# Swaps in a minibinder against phenylalanyl-tRNA synthetase subunit beta

The target is the beta subunit of phenylalanyl-tRNA synthetase from Mycoplasmatota, possibly a single domain of it.

Target sequence: MILVHKLSNQFKNCTLLSIDTRVKITQKITIENYLFLFDDQGNVGSINVFDDEDILSASEKRFFSLNEHLSNKVKAKATQANLKINDSKKFVYVEILKREVHPKSEKLFVLTLSDGQKEFQVVTNTLDSTEGKVVLVALPGSITALGAEILEGKMLDVTSSGMLVGYSSLGFAQEGLVFGSLENIGKEFQI

Starting binder sequence: MFLRVFDEDEGTILFKMDPEEFSKLIKKLIKENGPNTRFIVVFDDGSTKKVTAKEFLKLLEELMK

The predicted pose of the binder on its target:
Amino acid sequence: MILVHKLSNQFKNCTLLSIDTRVKITQKITIENYLFLFDDQGNVGSINVFDDEDILSASEKRFFSLNEHLSNKVKAKATQANLKINDSKKFVYVEILKREVHPKSEKLFVLTLSDGQKEFQVVTNTLDSTEGKVVLVALPGSITALGAEILEGKMLDVTSSGMLVGYSSLGFAQEGLVFGSLENIGKEFQI
Amino acid sequence: MFLRVFDEDEGTILFKMDPEEFSKLIKKLIKENGPNTRFIVVFDDGSTKKVTAKEFLKLLEELMK
Repeated sequence: MILVHKLSNQFKNCTLLSIDTRVKITQKITIENYLFLFDDQGNVGSINVFDDEDILSASEKRFFSLNEHLSNKVKAKATQANLKINDSKKFVYVEILKREVHPKSEKLFVLTLSDGQKEFQVVTNTLDSTEGKVVLVALPGSITALGAEILEGKMLDVTSSGMLVGYSSLGFAQEGLVFGSLENIGKEFQI
Repeated sequence: MFLRVFDEDEGTILFKMDPEEFSKLIKKLIKENGPNTRFIVVFDDGSTKKVTAKEFLKLLEELMK
């Protein structure tokens, strides 16, 4: 999933494409109206796109996911520049298998999550993230509507491999976590 | 060096970009919208600075030296 931010009204017709926020940007290259930002291994982190009407008209939202057609166009341009796009899942429905109070803070919980293929853990302060529920998680490499980069890290010495996602993190006016059902597990949420 | 920049008034993300390219964009912005657009600049050490477009242009020129 490639994520798009339409920039502020001062920078009309410009978009930021976020590929993988884990990539440490050290280099840039311009191919037509695309400014690729990448690491020493040729992995694309993000792309600044100027005056691309296909991308601008793809959604009325300021924060959205590219469709398959436009994603393939972007990947083709990256290949032309000998760059690599890791088109990983960003927002995935997961089941909460287990919830434990964090060993170092009673205000935090350590969740064991499943996407139907693998288990991983996330640290959260949310209270309604109870066992048996299906929730949306932002995986490492993701970015939110307000530009928060999601990375794997430690919260008080406990590894957290993502962030539980509320509607506001996706740019919607609704409050609260995005919940799903069992048939959603492992599926990606499109914006 | 690649800066992360946010529009303070709209609370929206802006480009990740180097100082030379930001300088070009900010010069155009000042001509079109004046010098008072507000930004939040995030530096490599995680520190932030609130700047107007005019102040940002001066900062960018210093970073290019």

All structures and binding effects described here are predicted by computation, and none has been measured in the laboratory.

## The first helix and the strands beside it

Design 1 makes two swaps in the binder's first helix, Glu21Asn and Phe22Leu, and predicted affinity increases greatly. Position 21 gives up a salt bridge with target Lys28 and rests against target Leu35, while binder Glu20 takes over the charge pairing. Neither residue at position 22 makes lasting contact. Binder Ile13 and Leu25 also reach target Gly147 and Phe50, respectively, though binder Phe15 leaves target Cys14 and Asn48. The gain may reflect a better-seated helix, but neither swap can be credited alone. Both carry forward in the running best.

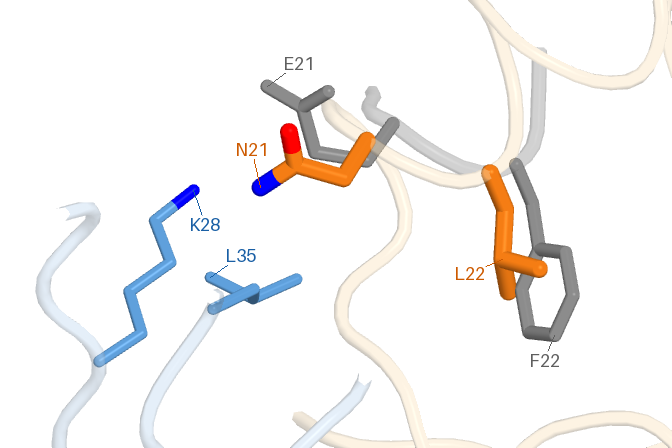
Glu21Asn and Phe22Leu near target Lys28 and Leu35, with old side chains in gray, new ones in orange and target residues in blue. These views use one predicted model apiece and draw its polar contacts as dashes; the description keeps to bonds found in a majority of the models.

Design 2 combines Asp7His, Glu10Tyr, Leu14Trp and Lys16Leu and is strongly disfavored by the calculation. In the running best, binder Glu10 and Lys16 form salt bridges with target Arg62 and Glu149, Leu14 lies against target Phe11, and Asp7 grazes target Ser8. The variant cannot be placed reliably. Lost charges and added bulk are both possible causes.

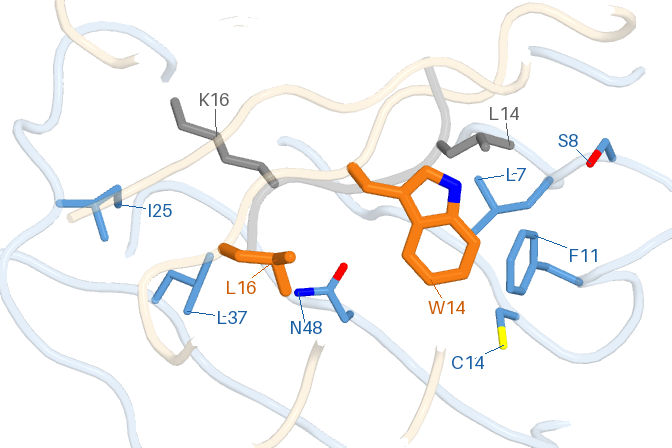
Lys16Leu and Leu14Trp laid onto the earlier design's pose, near target Phe11, Leu37 and Asn48.

Design 3, with Phe2Met, Leu14Pro, Phe15Ile and Leu29Tyr, has much lower predicted affinity. The binder's Phe2 ring spans target Ile25 through Lys28 and Leu37, whereas methionine keeps only Ile25 and Leu37. Binder Pro14 and Tyr29 both lose target Phe11, while Ile15 retains the old partners, target Leu7 and Phe11. Proline lacks a backbone NH and may also distort the second strand.

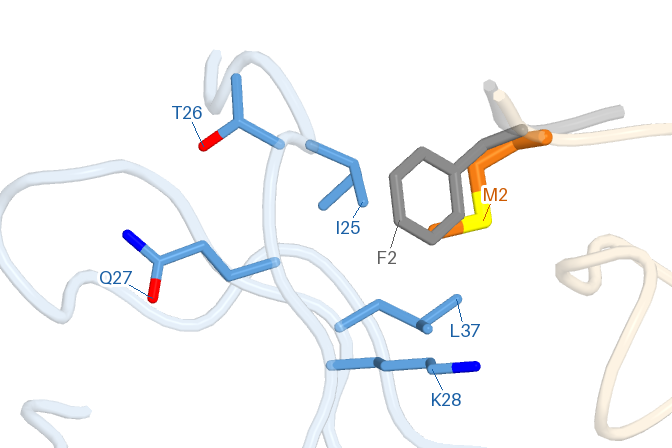
Phe2Met beside target Ile25, Thr26, Gln27, Lys28 and Leu37.

Design 4 pairs Phe15Val with Gly34Arg and is predicted to diminish binding sharply. Valine still meets target Leu7 and Phe11, and the new loop arginine only brushes target Asn9 and Gln10. Binder Glu10 loses its salt bridge with target Arg62, and binder Leu25 replaces Leu29 against target Phe11. These shifts do not clearly explain so large a decline.

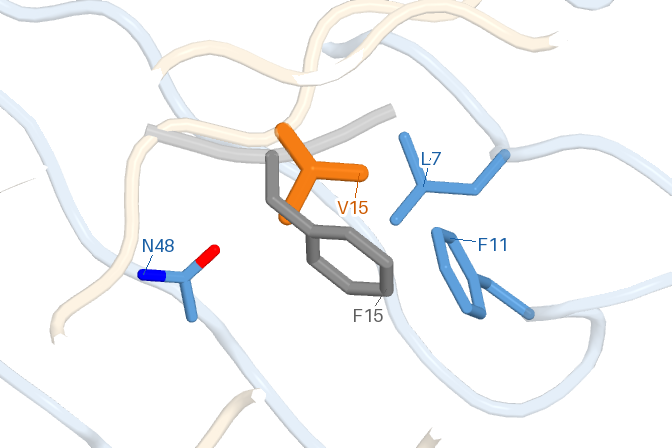
Phe15Val with target Leu7, Phe11 and Asn48.

Design 5 introduces Phe2Val, Glu10Tyr, Asp18Gln and Leu25Val, and predicted affinity decreases steeply. No dependable binding arrangement emerges. The swaps remove the broad ring at position 2, take away the acids paired with target Arg62 and Lys28, and shorten the helix side chain touching target Phe50. Any of these losses could contribute.

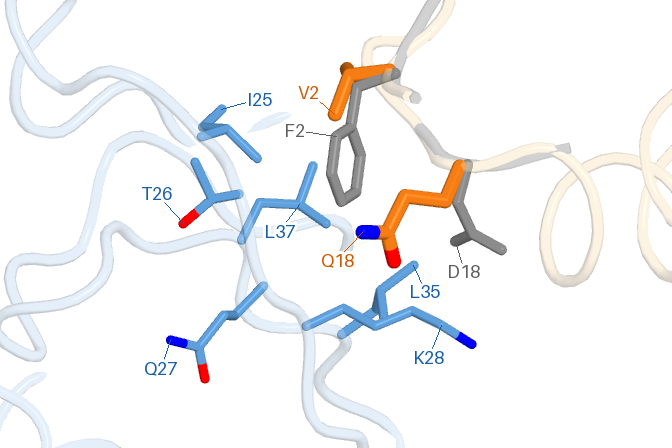
Phe2Val and Asp18Gln near target Ile25 through Lys28, Leu35 and Leu37.

Design 6, carrying Ile13Leu and Phe15Val, is disfavored by the calculation. Both positions keep their partners: target His5, Leu16 and Gly147 for position 13, and target Leu7 and Phe11 for position 15. Nearby, binder Lys16 moves from target Leu37 to target Leu16, and binder Leu29 leaves target Phe11. An altered fit is plausible, but the contacts offer no clear cause.

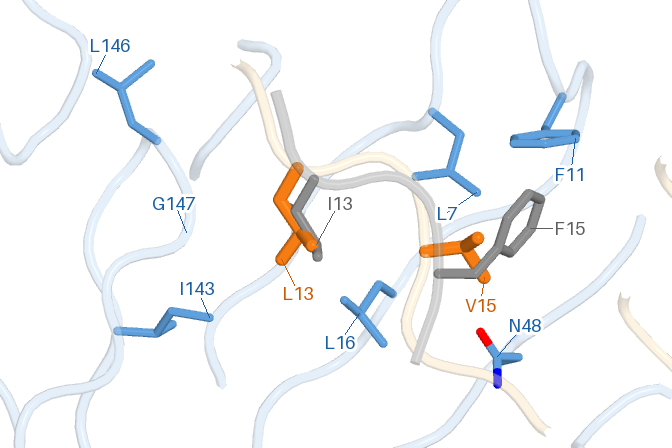
Ile13Leu and Phe15Val among target Leu7, Phe11, Leu16 and Gly147.

In design 7, Glu10Lys, Ile13Arg, Phe15Leu and Phe39Tyr are together predicted to destabilize the complex severely. The binder's placement becomes uncertain. Lysine puts a positive charge where glutamate paired with target Arg62, and arginine brings another to a position that lay against the nonpolar target Leu16. Both seem poor chemical matches, although the changes to the two rings contacting target Phe11 may also matter.

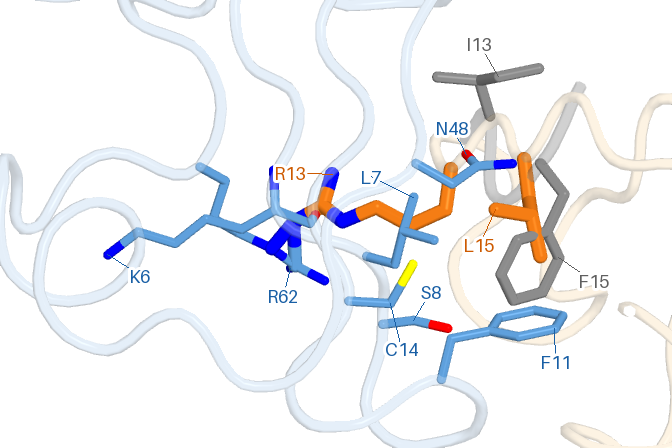
Ile13Arg and Phe15Leu near target Leu7, Phe11 and Arg62.

Design 8 makes the single swap Ile26Leu, and predicted affinity is far lower. The helix isoleucine only just reaches target Phe11. Leucine loses that touch, while binder Leu25 gains it. So small a contact change hardly accounts for the result, and isoleucine's shape may instead help set the helix against the rest of the binder.

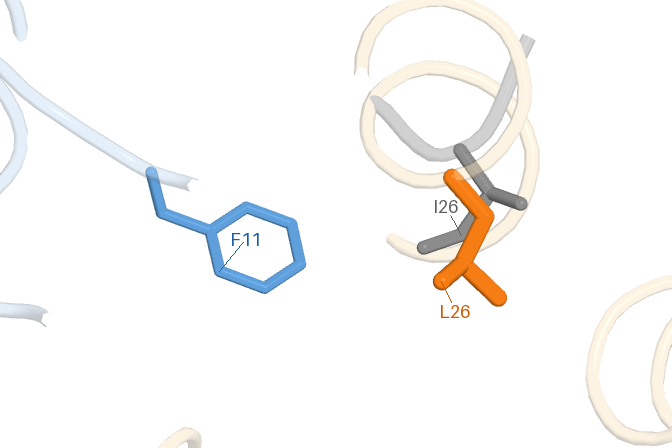
Ile26Leu next to target Phe11.

## The second strand and nearby loops

Design 9 makes the single swap Lys16Ile, and predicted affinity is higher. The second-strand position loses its salt bridge with target Glu149 but keeps its contact with target Leu37 and its backbone hydrogen bond to target Asn48. Binder Ile13 gains a backbone-to-backbone hydrogen bond with target Leu146. Isoleucine is both nonpolar and well suited to strands, which probably serves this spot better than a flexible charged chain. This design becomes the running best.

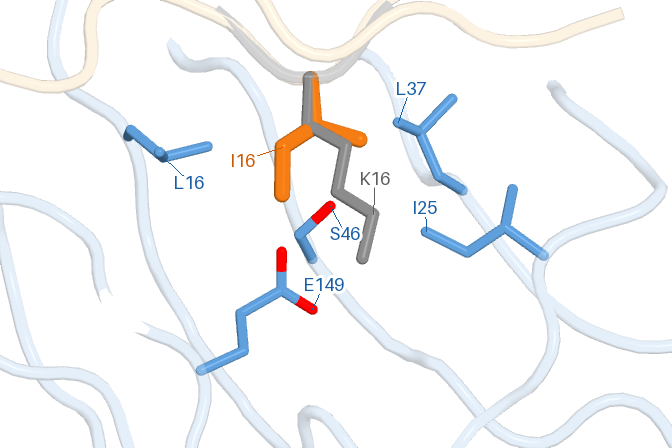
Lys16Ile among target Leu16, Ile25, Leu37, Ser46 and Glu149.

Design 10 joins Phe2Tyr with Leu29Lys and is heavily disfavored by the calculation. Its position on the target is unresolved. Tyrosine adds a hydroxyl to the ring lying against target Ile25 and Leu37, and lysine charges a position that contacted target Gln10 and Phe11. Burying either polar group could be costly.

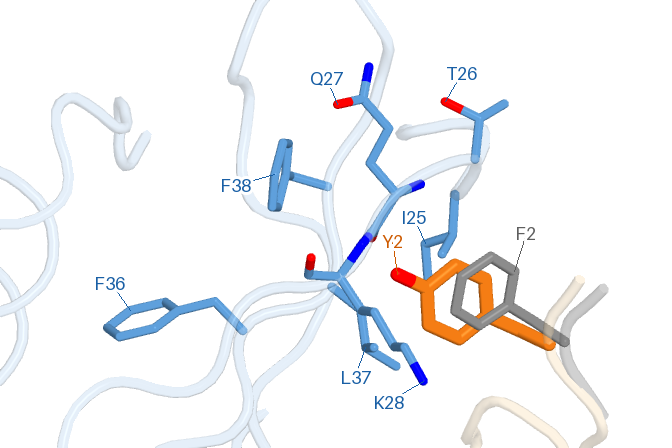
Phe2Tyr laid onto the earlier design's pose, beside target Ile25 through Lys28 and Leu37.

With Thr12Trp, Ile16Ser, Asn21Tyr and Leu25Asn, design 11 shows a large decrease in predicted affinity. No trustworthy complex is obtained. Serine and asparagine replace the nonpolar side chains that met target Leu37 and Phe50, respectively. Large rings also replace binder Thr12, which skimmed target Arg62 and Leu146, and binder Asn21, beside target Leu35. Lost packing and crowding may both play a part.

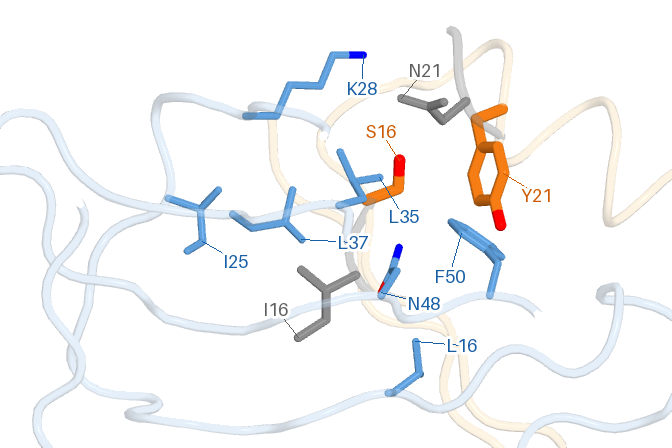
Ile16Ser and Asn21Tyr near target Leu16, Leu35, Leu37 and Phe50.

Design 12 combines Phe15Val, Ser23Ala, Gly34Arg and Thr37Glu and is predicted to boost binding. Valine keeps target Phe11 but loses target Leu7, and position 23 stays out of contact. Binder Arg34 donates a hydrogen bond to the backbone of target Asn9. Binder Glu37 hydrogen-bonds to target Gln10, which threonine had only grazed, and binder Asp7 bonds to it too.

Phe15Val and Gly34Arg fared poorly in design 4, so their effect appears to depend on the surrounding sequence, which now includes Ile16, Ala23 and Glu37. The polar network around target Gln10 may make the difference, though no swap is isolated. All four enter the running best.

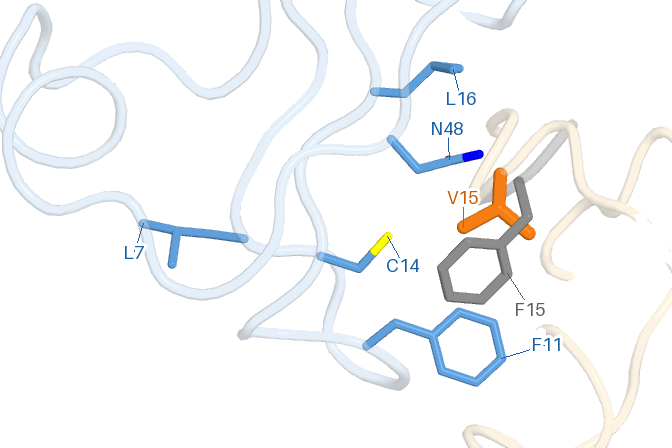
Phe15Val with target Leu7, Phe11, Cys14, Leu16 and Asn48.

## The first strand and the flanking contacts

Design 13 contains only Asp7Tyr, which is predicted to destabilize the complex substantially. The first-strand aspartate hydrogen-bonds to target Gln10, whereas tyrosine merely leans on it. Binder Phe6 loses target Gly147, and binder Ile13 moves from target His5 and Leu16 toward Leu7. The bulky ring seems to displace neighboring contacts as well as removing a polar one.

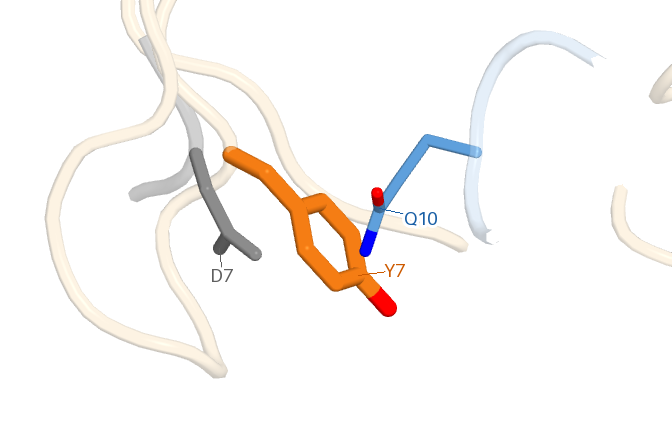
Asp7Tyr beside target Gln10.

Design 14 tests Asp18Tyr alone, and predicted affinity decreases sharply. The loop aspartate's salt bridge with target Lys28 is gone, although tyrosine lies against target Lys28 and Leu37 and hydrogen-bonds to the backbone of target Thr26. Meanwhile, binder Phe2 loses target Thr26, Gln27 and Lys28. The two rings appear to compete for one surface, so the new contacts come at a neighbor's expense.

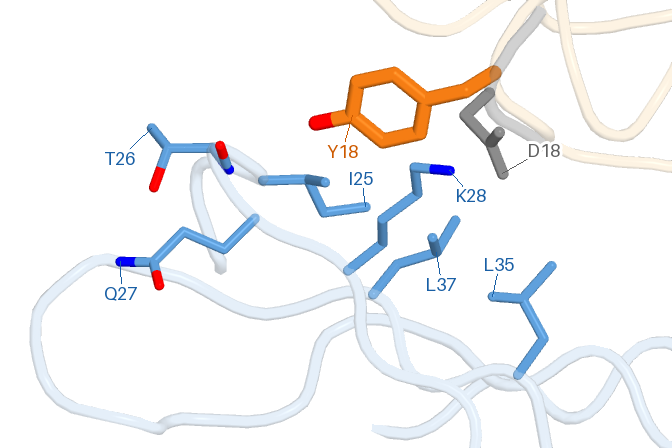
Asp18Tyr near target Thr26, Lys28 and Leu37.

The sole swap in design 15, Phe6Ser, is strongly disfavored by the calculation. Phenylalanine covers target Gly147, whose lack of a side chain lets a ring approach closely. Serine leaves it and makes only a glancing contact with target Phe11. Binder Ile13 also loses target Leu16 and its backbone bond to target Leu146, suggesting that the ring supports this whole edge of the interface.

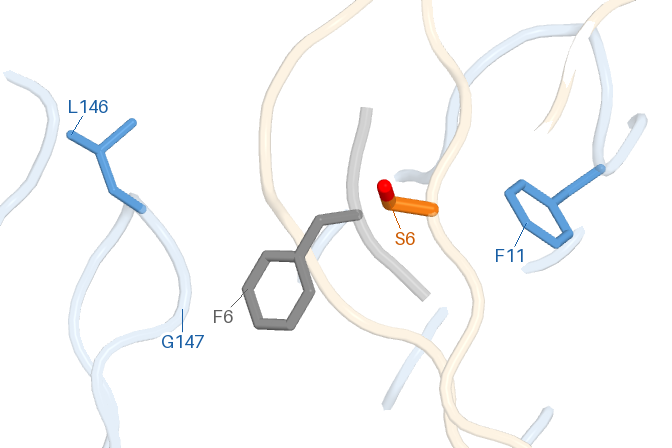
Phe6Ser with target Phe11, Leu146 and Gly147.

Design 16 carries Ile16Thr, Met17Asn, Leu25Val and Leu29Ala, and its predicted affinity is much lower. The binder finds no well-defined placement. In the running best, Ile16 meets target Leu16 and Leu37, Met17 meets target Leu35, Asn48 and Phe50, and both helix leucines touch target Phe11. Each replacement is smaller or more polar, which probably strips away too much hydrophobic contact.

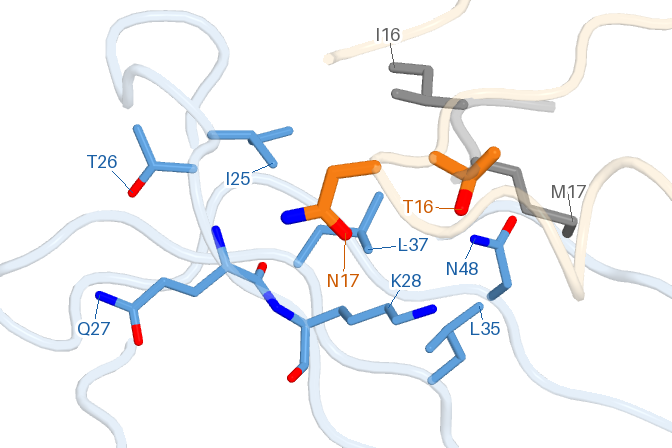
Met17Asn and Ile16Thr laid onto the earlier design's pose, near target Leu35, Leu37 and Asn48.

In design 17, Glu10Phe, Ile13Val, Ile16Phe and Leu25Tyr are predicted to diminish binding greatly. The modelled arrangement is unreliable. Valine shortens the side chain nestled among target His5, Leu16, Leu146 and Gly147. The rings may crowd the sites by target Leu37 and Phe11, or fit poorly near target Arg62, which binder Glu10 only lightly touched.

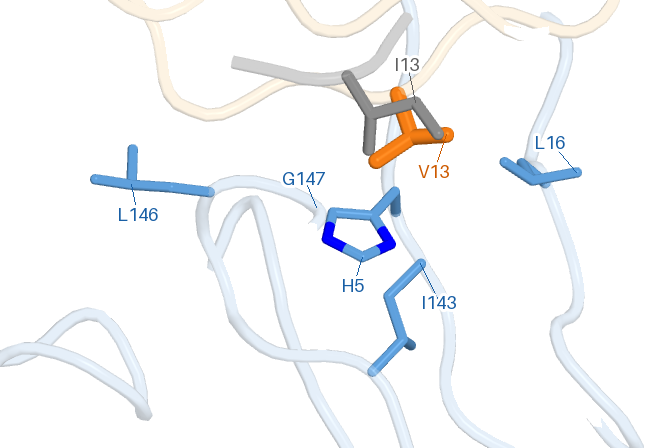
Ile13Val among target His5, Leu16, Ile143, Leu146 and Gly147.

Design 18 pairs Arg4Asn with Phe39Asn, and predicted affinity is far lower. Where it would sit is unclear. Asparagine cannot reproduce the salt bridge from binder Arg4 to target Glu149, nor the broad surface that third-strand Phe39 presents to target Gln10 and Phe11. Either loss could be responsible.

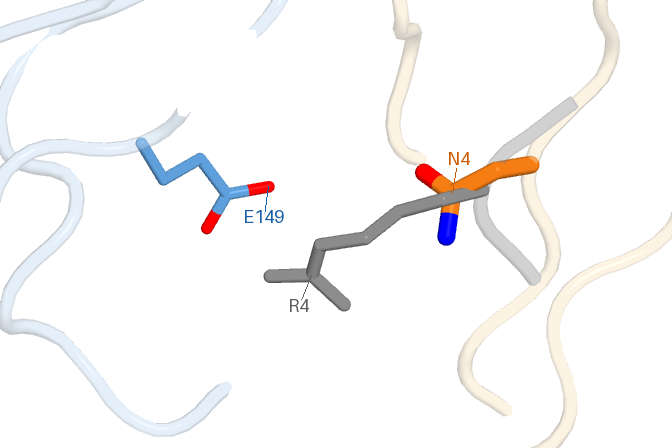
Arg4Asn laid onto the earlier design's pose, beside target Glu149.

## The interface as a whole

The best design overall is design 12, with a confidently modelled interface and much higher predicted affinity than the start. It carries Phe15Val, Lys16Ile, Glu21Asn, Phe22Leu, Ser23Ala, Gly34Arg and Thr37Glu.

Final binder sequence: MFLRVFDEDEGTILVIMDPENLAKLIKKLIKENRPNERFIVVFDDGSTKKVTAKEFLKLLEELMK

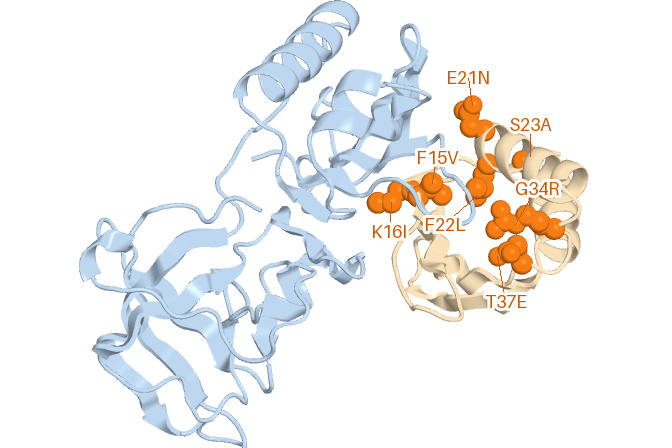
The whole final complex, with the target in pale blue, the binder in pale orange and side chains that differ from the start as orange spheres.

The predictions favor a largely hydrophobic center. Binder Leu14, Val15, Leu25, Ile26, Leu29 and Phe39 surround target Phe11. Binder Ile16 and Met17 cover target Leu16, Leu35, Leu37 and Phe50, with a backbone bond from Ile16 to target Asn48. On the flanks, the predictions favor phenylalanine at position 2 against target Ile25 through Lys28, and phenylalanine at 6 with isoleucine at 13 by target Gly147.

Around this center, the favored design matches the target's polar groups. Binder Arg4 pairs with target Glu149, Asp18 and Glu20 pair with target Lys28, and Asp7, Arg34 and Glu37 hydrogen-bond to target Asn9 or Gln10. Not every salt bridge is needed, since position 16 is predicted to do better with isoleucine than lysine.

Single swaps give the firmest evidence, and they argue against tyrosine at 7 or 18, serine at 6 and even leucine at 26. Combined swaps suggest, less certainly, avoiding proline in the second strand and polar or charged residues in the hydrophobic center. Valine at 15 and arginine at 34 are favored only in the company of the other retained swaps.